# An antibody Fv against an AfsR/SARP family transcriptional regulator

A glutamate sits midway along a proline-rich loop of the target, an AfsR/SARP family transcriptional regulator from Streptomyces, and both chains of the starting antibody Fv converge on it. Every structure and effect described here is computed by prediction rather than measured.

Target sequence: MRFGVLGPLAVWTADGEPVPIPGAKVRALLAHLLVEPGRAVSVGRLVDELWGAALPDDPGNTLQGKVSQLRRALERAEPGGRELVVSGAGASGYLLRTGPGAVDAGRF

Starting design: VH: EVQLQQSGAELVKAGASVKLSCPASGLSSTNSYIHWVKQRPEQGLEWIGRINPYYGSTKFDPKFQGKATITADTSSNTAYLQLSSLTSEDTAVYYCARQDGFDLAYWGQGTTLTVSS VL: DIQMTQSSSSFSVSLGDRVTITCKATEDIGDYLAWYQQKPGSAPRLLISGASTLQTGVPSRFSGSGSGKDYTLSITSLQTEDVATYYCQQNLDYPRTFGGGTKLEIK

Predicted structure:
């Protein structure tokens, strides 16, 4: 799976098919995980980046829902796509596991 | 560029098979997707399936599993729809279309298939 | 599988009318919805992508709106060339299902 972040967020299968990522918050979540691929982003940082001052009633649970939606969208596109979004232990948060050259920002 | 010139009308007996052609430029590209759509007389559009001609990977509506086969030949830049065990329910216009982004942006003119008893 | 329903199969319309065509999905499709126009004897034509993005060459009297499961196509001042059948299609998941179509007919 390949990711483009140098323009509008874009996702493609290995076969070059565009992958739908429904929901503005789910797209924002993916974008934040792509800033430093392979590095965990904490729950607290993700909550701050996604909602800022407009926090939902239960931010941690709401974030888990957005992560679940992201995993589903990636799995619809390719078998094993849900496994790209890895949970860290405790407060480590989430990371996106990508292959070499899978993110266009890493090529510049 | 995209050129979708479908094959001509077909009249085929029930129980036979037919193979419909969709010549389209650029099928050697790794991200070219060709879709097939059925429309019975005075009826709506039904999505049949699609192919990536470079990889040969396909997706189908479950309703067409076993009825329809989608293939492509990148050397001739042609996608194909084969329909087997034809019945009167297969009498329809069959469209091919090229995907751009998420949408069916470029359409062939359609091929009319008539299945006679 | 995601099913798409257009509740009206036809409308009787007059020139200059404002027309609203609806499309309902069985689950949230996140604006992954296209609208197509089909005139008799012709292939469908893509009008709107992503629920609301007008394609090049489509008149500005056409607009798309909606979210979640519920989407609409609007024509603000119907013209003779707008008499056609209109289809929605979801492109979130496979199979890429169409709605049943809504035919506009002149009174």
């Amino acid at each position: 799976m390949r990711f483009g972040v140098l323009g509008p967020l874009a996702v493609w299968t290995a076969d070059g098919e565009p992958v739908p990522i429904p929901g503005a918050k789910v797209r924002a979540l993916l974008a934040h995980l792509l800033v430093e691929p392979g590095r965990a982003v904490s729950v607290g940082r993700l909550v701050d980046e996604l909602w800022g001052a407009a926090l939902p009633d239960d931010p941690g649970n709401t974030l888990q829902g957005k992560v679940s939606q992201l995993r589903r969208a990636l799995e619809r596109a390719e078998p094993g796509g849900r496994e790209l979004v890895v949970s860290g232990a405790g407060a480590s948060g989430y990371l996106l596991r990508t292959g070499p050259g899978a993110v266009d920002a890493g090529r510049f | 560029e995209v050129q979708l010139q479908q094959s001509g009308a077909e009249l085929v007996k029930a129980g036979a098979s037919v193979k419909l052609s969709c010549p389209a430029s650029g099928l050697s590209s790794t991200n070219s997707y060709i879709h097939w759509v059925k429309q019975r007389p005075e009826q709506g559009l039904e999505w049949i399936g699609r192919i990536n001609p470079y990889y040969g990977s396909t997706k189908f509506d479950p309703k067409f599993q076993g009825k329809a086969t989608i293939t492509a030949d990148t050397s001739s830049n042609t996608a194909y729809l084969q329909l087997s065990s034809l019945t009167s329910e297969d009498t329809a216009v069959y469209y091919c279309a090229r995907q751009d982004g998420f949408d069916l942006a470029y359409w062939g003119q359609g091929t009319t298939l008539t299945v006679s008893s | 599988d995601i099913q798409m329903t257009q509740s009206s199969s036809s409308f009787s319309v007059s020139l200059g009318d404002r027309v609203t065509i609806t499309c309902k999905a069985t689950e949230d499709i996140g604006d992954y919805l296209a609208w197509y126009q089909q005139k008799p004897g012709s292939a469908p034509r893509l009008l709107i992508s992503g629920a609301s993005t007008l394609q090049t060459g489509v008149p500005s009297r056409f607009s798309g709106s909606g979210s979640g499961k519920d989407y609409t196509l609007s024509i603000t001042s119907l013209q003779t060339e707008d008499v056609a059948t209109y289809y929605c299609q979801q492109n979130l998941d496979y199979p890429r299902t169409f709605g049943g179509g809504t035919k506009l007919e002149i009174k």

Numbering is sequential along each chain. Binder residues are marked heavy or light, and all others belong to the target. Each round is compared with the reference, the best design up to that point.

## The acidic stretch of the loop and the helix arginine

In round 1, the variant with heavy Arg50 to Lys and light Arg96 to Asn is predicted to be a far weaker binder than the reference. The two arginines, in CDR-H2 and CDR-L3, each form a salt bridge with Glu17, and the variant cannot be placed reliably. A single shorter lysine apparently cannot stand in for the pair.

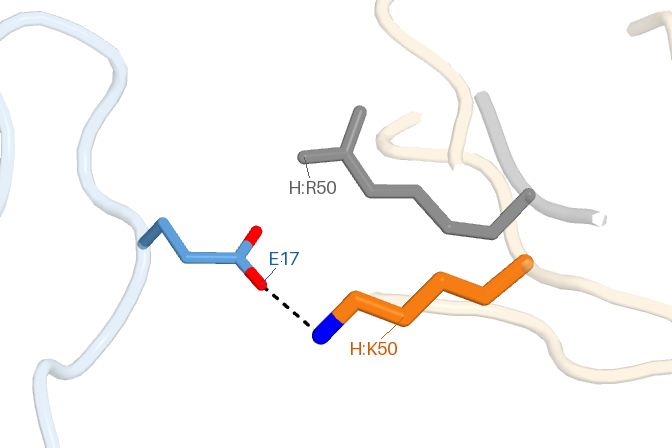
Heavy Arg50 to Lys beside Glu17, with the old side chain gray, the new one orange and the target residue blue. These views use one predicted model apiece and draw its polar contacts as dashes; the text counts only contacts that most of the models share.

Round 2 changes heavy Tyr33 to His and light Arg96 to Tyr, and the complex is expected to form far less readily. Heavy Tyr33, in CDR-H1, hydrogen bonds to the backbone of Asp15 and Glu17. No dependable pose emerges, though the loss of a Glu17 salt bridge, shared with round 1, is a plausible cause.

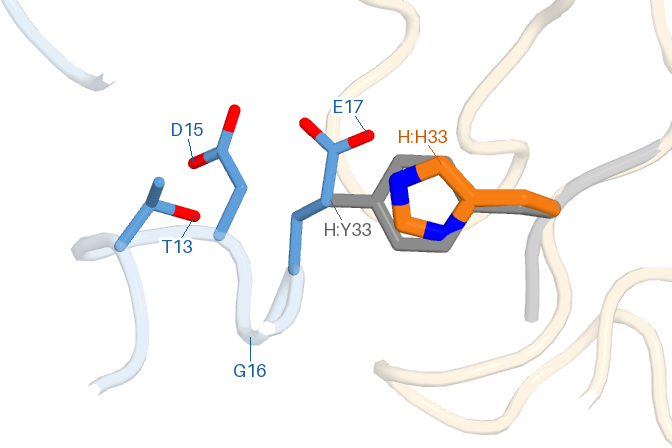
Heavy Tyr33 to His, laid onto the reference pose near Asp15, Gly16 and Glu17.

With heavy Ser57 to Thr and light Asp93 to Phe in round 3, the modelled grip is far looser. In the reference, the serine hydrogen bonds to Asp15 and the aspartate forms a salt bridge with Arg76 on a helix. Phenylalanine cannot supply that charge, but the variant's pose is uncertain and either change could be responsible.

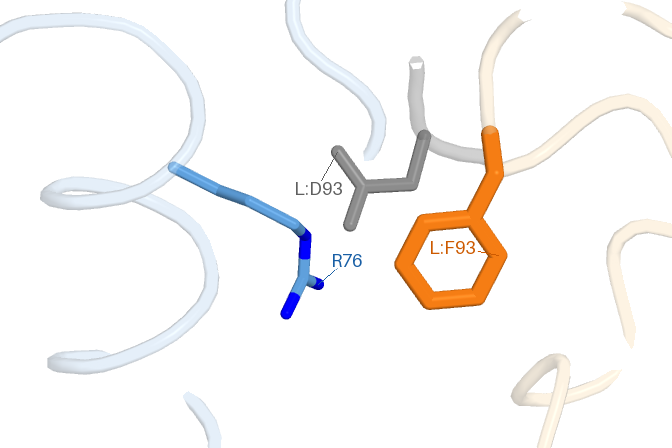
Light Asp93 to Phe beside Arg76.

## Packing along the loop and the adjoining strands

In round 4, changing heavy Tyr33 to Val and light Tyr32 to Phe increases predicted affinity, and both changes enter the reference. Light Phe32, in CDR-L1, still lies against Pro20, Ile21 and Pro22, without the hydrogen bond to the Ile21 backbone. Heavy Val33 makes no lasting contact, and heavy Ser57 trades its hydrogen bond to Asp15 for packing. These contacts do not explain the gain, but they suggest that both tyrosine hydroxyls are dispensable.

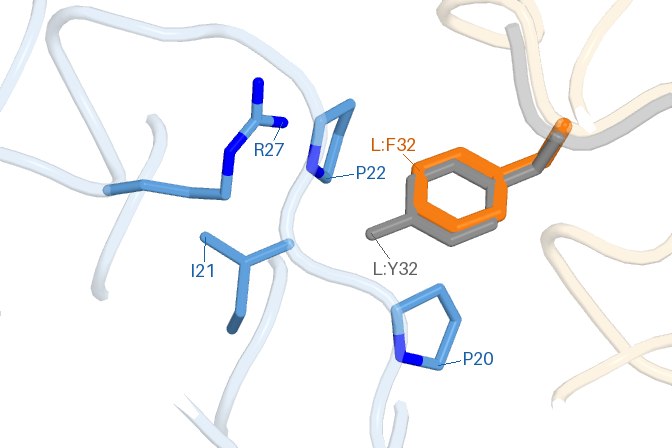
Light Tyr32 to Phe beside Pro20, Ile21 and Pro22.

Were the binder to take on light Asn91 to Thr, as in round 5, predicted binding would stay about the same. Either side chain at this CDR-L3 position only grazes Pro20, and the reference is retained.

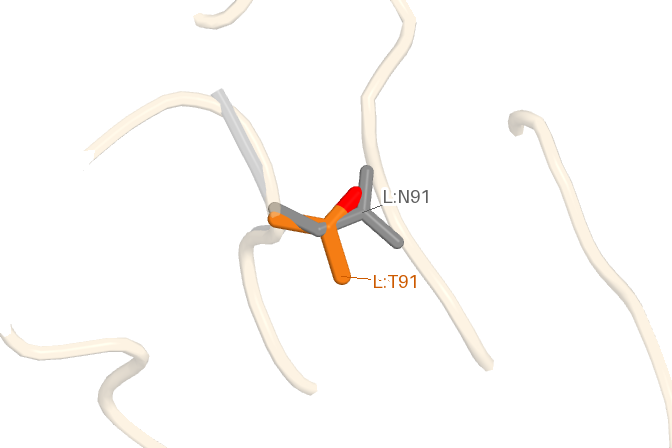
Light Asn91 to Thr, with no target residue near enough to draw.

Following heavy Val33 to Leu in round 6, computed binding is enhanced, and the change is kept. The longer leucine reaches Glu17, probably filling space that valine leaves empty. Heavy Ser57 also regains its hydrogen bond to Asp15.

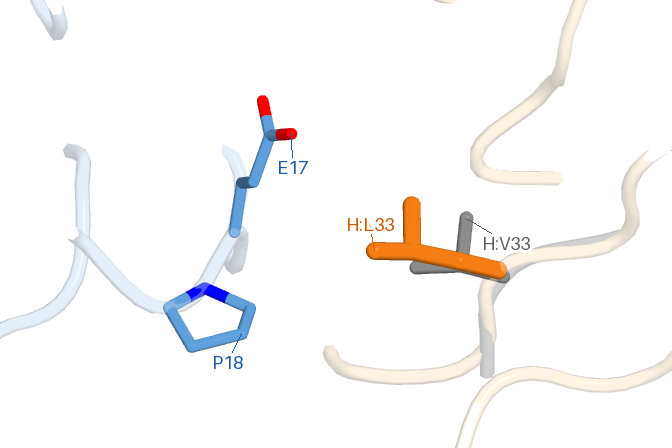
Heavy Val33 to Leu beside Glu17 and Pro18.

The round 7 variant, with heavy Thr30 to Glu, heavy Asn31 to Phe, heavy Gly101 to Arg and light Asn91 to Thr, is a stronger predicted binder and becomes the reference. Two CDR-H1 positions that only skimmed the loop now reach the strands: heavy Glu30 forms a salt bridge with Arg2, and heavy Phe31 rests against Arg2, Trp12 and Gly16. Heavy Arg101 and light Thr91 remain marginal at Pro18 and Pro20, respectively. The CDR-H1 pair is the likelier source of the gain, although this round isolates no single change.

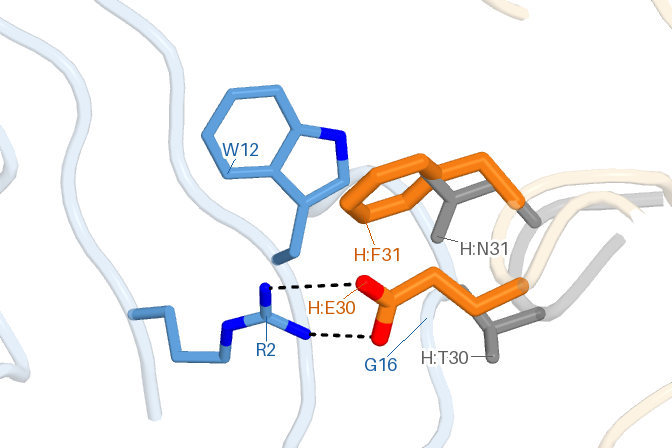
Heavy Asn31 to Phe and heavy Thr30 to Glu beside Arg2, Trp12 and Gly16.

Round 8 changes heavy Glu30 to Pro, heavy Phe31 to Trp, heavy Tyr55 to Ala and heavy Phe102 to Tyr, and the complex is predicted to form far less readily. Proline forfeits the Arg2 salt bridge, and tryptophan, despite its size, only brushes the patch that phenylalanine covered. The other two positions keep their partners, so the loss probably arises at the strands.

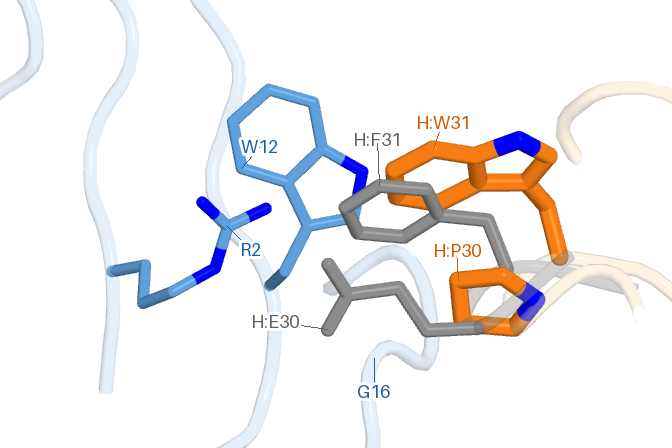
Heavy Phe31 to Trp and heavy Glu30 to Pro beside Arg2, Trp12 and Gly16.

## Around Glu17, Arg76 and Arg2

With heavy Leu33 to Trp, heavy Arg50 to Phe, heavy Asn52 to Leu and light Tyr94 to Arg in round 9, the modelled grip is much looser. Nonpolar packing replaces the heavy chain's salt bridge to Glu17 and the asparagine's hydrogen bond to the Asp15 backbone. Light Arg94 adds a bridge to Glu17 and a bond to the Ala77 backbone, apparently without compensating. Crowding a carboxylate with bulky hydrophobic groups may be costly.

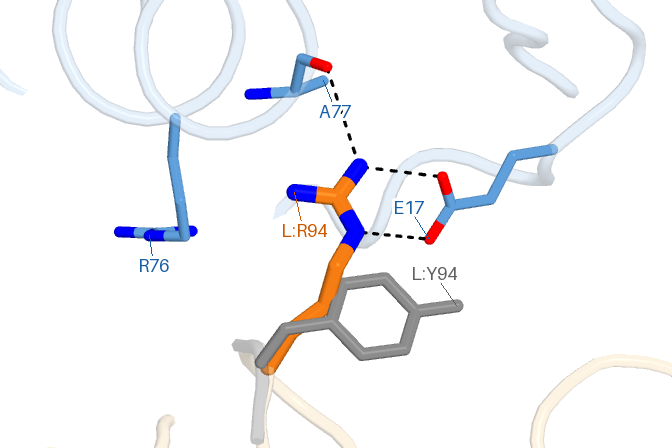
Light Tyr94 to Arg beside Glu17, Arg76 and Ala77.

In round 10, changing light Leu92 to Tyr and light Asp93 to Arg sharply decreases predicted affinity. The leucine touches Pro22 and Arg76, whereas the tyrosine lies on Pro20 and Pro22. The new arginine puts a positive charge close to Arg76, so repulsion probably contributes.

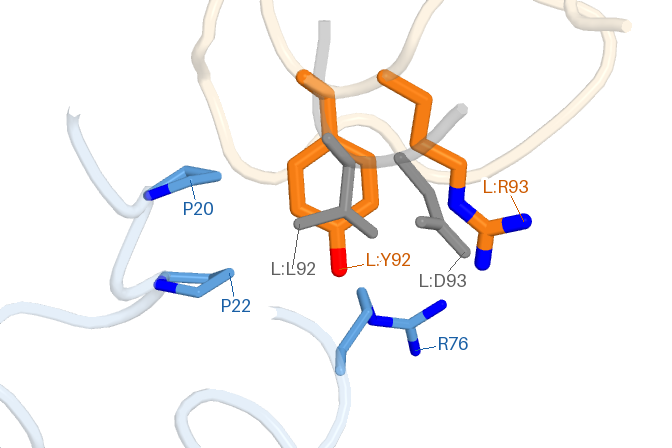
Light Leu92 to Tyr and light Asp93 to Arg beside Pro20, Pro22 and Arg76.

Were the binder to adopt heavy Glu30 to Arg, heavy Arg50 to Tyr, light Gly30 to Arg and light Tyr94 to Phe, as in round 11, the expected result would be a large loss of binding. No trustworthy pose is available. The changes reverse the charge facing Arg2 and remove two polar partners of Glu17, which probably matters more than replacing a glycine that scarcely meets Pro22.

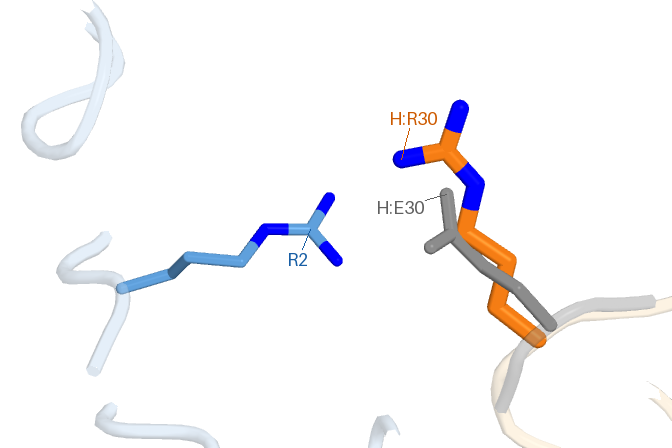
Heavy Glu30 to Arg, laid onto the reference pose near Arg2.

Following heavy Arg50 to Tyr, heavy Phe102 to Tyr, light Leu92 to Val and light Tyr94 to Ile in round 12, computed binding is greatly reduced. The pose shifts, and heavy Tyr102 in CDR-H3 gains hydrogen bonds to the backbone of Val11 and Val19. However, heavy Tyr50 offers Glu17 a hydrogen bond in place of a salt bridge, light Ile94 loses steady contact, and light positions 92 and 93 leave Arg76. The new bonds seem a poor exchange for those anchors.

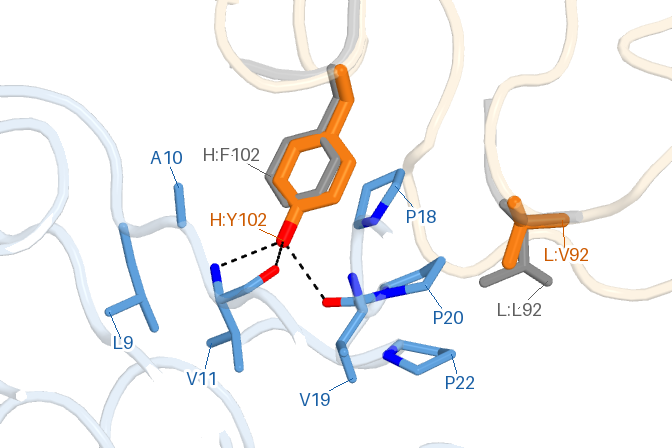
Heavy Phe102 to Tyr and light Leu92 to Val near Val11, Val19, Pro20 and Pro22, with the old binder laid onto the new pose.

## The two ends of the loop

The light Phe32 to Met variant of round 13 is a weaker predicted binder than the reference. Methionine keeps Pro20 and Pro22 but loses Ile21. This isolated change suggests that a flat ring covers the stretch better than a flexible chain.

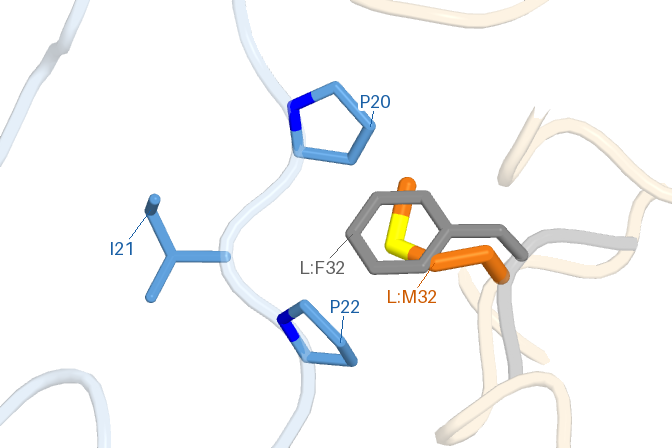
Light Phe32 to Met beside Pro20, Ile21 and Pro22.

Round 14 changes heavy Tyr55 to Phe, heavy Arg101 to His, light Leu92 to Ala and light Asp93 to Gly, and the complex is expected to form far less readily. The heavy positions keep their contacts, while the shortened light residues give up their packing against Pro22 and Arg76. That loss is the likelier cause, even though light Glu27 gains a salt bridge to Arg76.

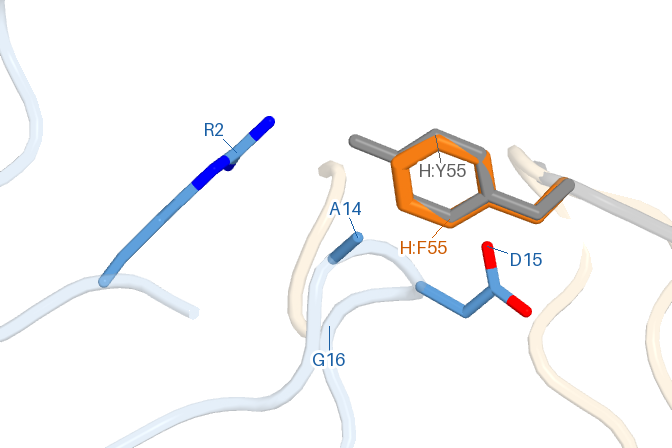
Heavy Tyr55 to Phe beside Ala14, Asp15 and Gly16.

With heavy Tyr55 to His and light Gly30 to Leu in round 15, the modelled grip is looser. Histidine still rests on Asp15, and light Leu30 meets Pro22 while light Leu92 moves from Pro22 to Pro20. Packing is mostly redistributed, leaving the decline without a clear explanation.

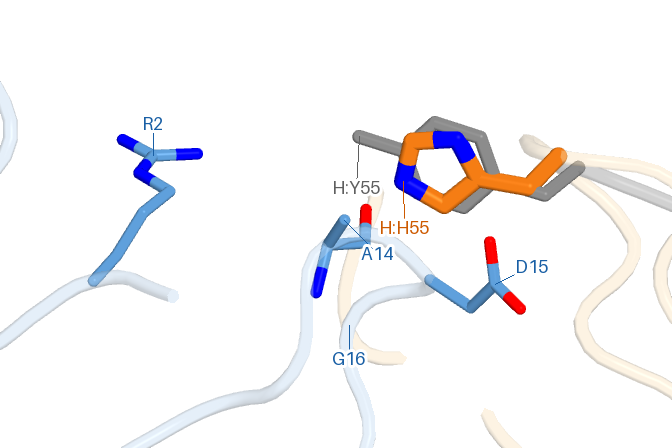
Heavy Tyr55 to His beside Ala14, Asp15 and Gly16.

In round 16, changing heavy Phe31 to Glu and light Phe32 to Met greatly decreases predicted affinity. Heavy Glu31 takes over the Arg2 salt bridge from heavy Glu30, so none is added, and it keeps Trp12 but loses Gly16. Light Met32 holds only Pro20. The drop exceeds that for methionine alone, suggesting that heavy position 31 is better served by phenylalanine than by a second acid.

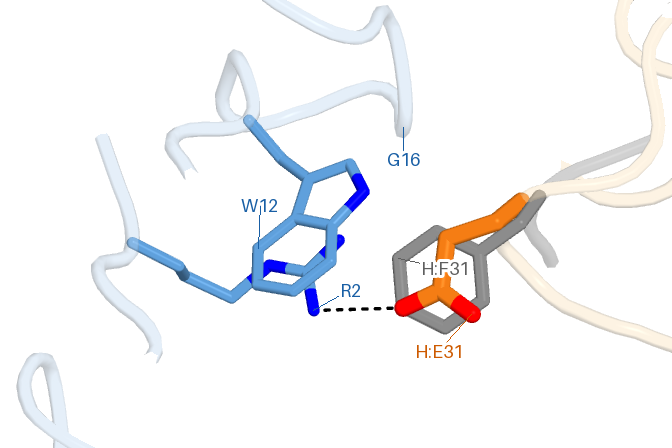
Heavy Phe31 to Glu beside Arg2, Trp12 and Gly16.

## The whole interface

The best design is the round 7 variant, which has a confidently modelled interface and is predicted to bind far better than the start. It carries heavy Thr30 to Glu, heavy Asn31 to Phe, heavy Tyr33 to Leu, heavy Gly101 to Arg, light Tyr32 to Phe and light Asn91 to Thr.

Final design: VH: EVQLQQSGAELVKAGASVKLSCPASGLSSEFSLIHWVKQRPEQGLEWIGRINPYYGSTKFDPKFQGKATITADTSSNTAYLQLSSLTSEDTAVYYCARQDRFDLAYWGQGTTLTVSS VL: DIQMTQSSSSFSVSLGDRVTITCKATEDIGDFLAWYQQKPGSAPRLLISGASTLQTGVPSRFSGSGSGKDYTLSITSLQTEDVATYYCQQTLDYPRTFGGGTKLEIK

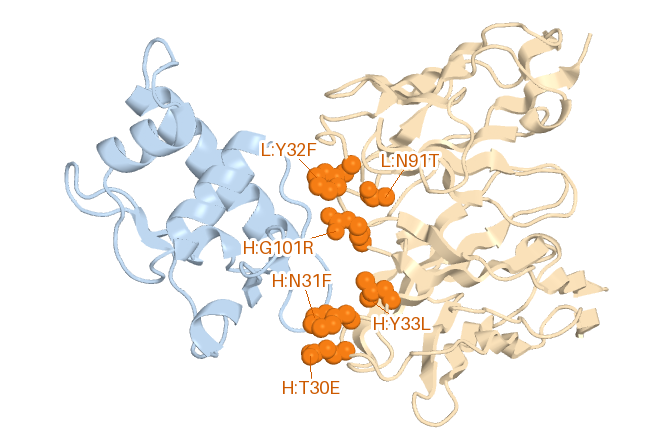
The final complex, with the target pale blue, the binder pale orange and side chains that differ from the start as orange spheres.

The predictions favor surrounding Glu17 with the charges of heavy Arg50 and light Arg96, the hydroxyl of light Tyr94 and a leucine at heavy position 33. Asp15 takes hydrogen bonds from heavy Asn52 and heavy Ser57, with heavy Tyr55 alongside. The stretch from Pro18 to Pro22 suits nonpolar partners: heavy Phe102, light Phe32 and light Leu92. At the edges, the favored arrangement sets an acid near each target arginine, heavy Glu30 at Arg2 and light Asp93 at Arg76, with heavy Phe31 against Trp12.

The predictions disfavor stripping Glu17 of its arginines, placing positive charge beside Arg2 or Arg76, shrinking light positions 92 and 93, and replacing the ring at light position 32 with methionine. Only the last of these cautions rests on an isolated change; the others are inferred from changes made together.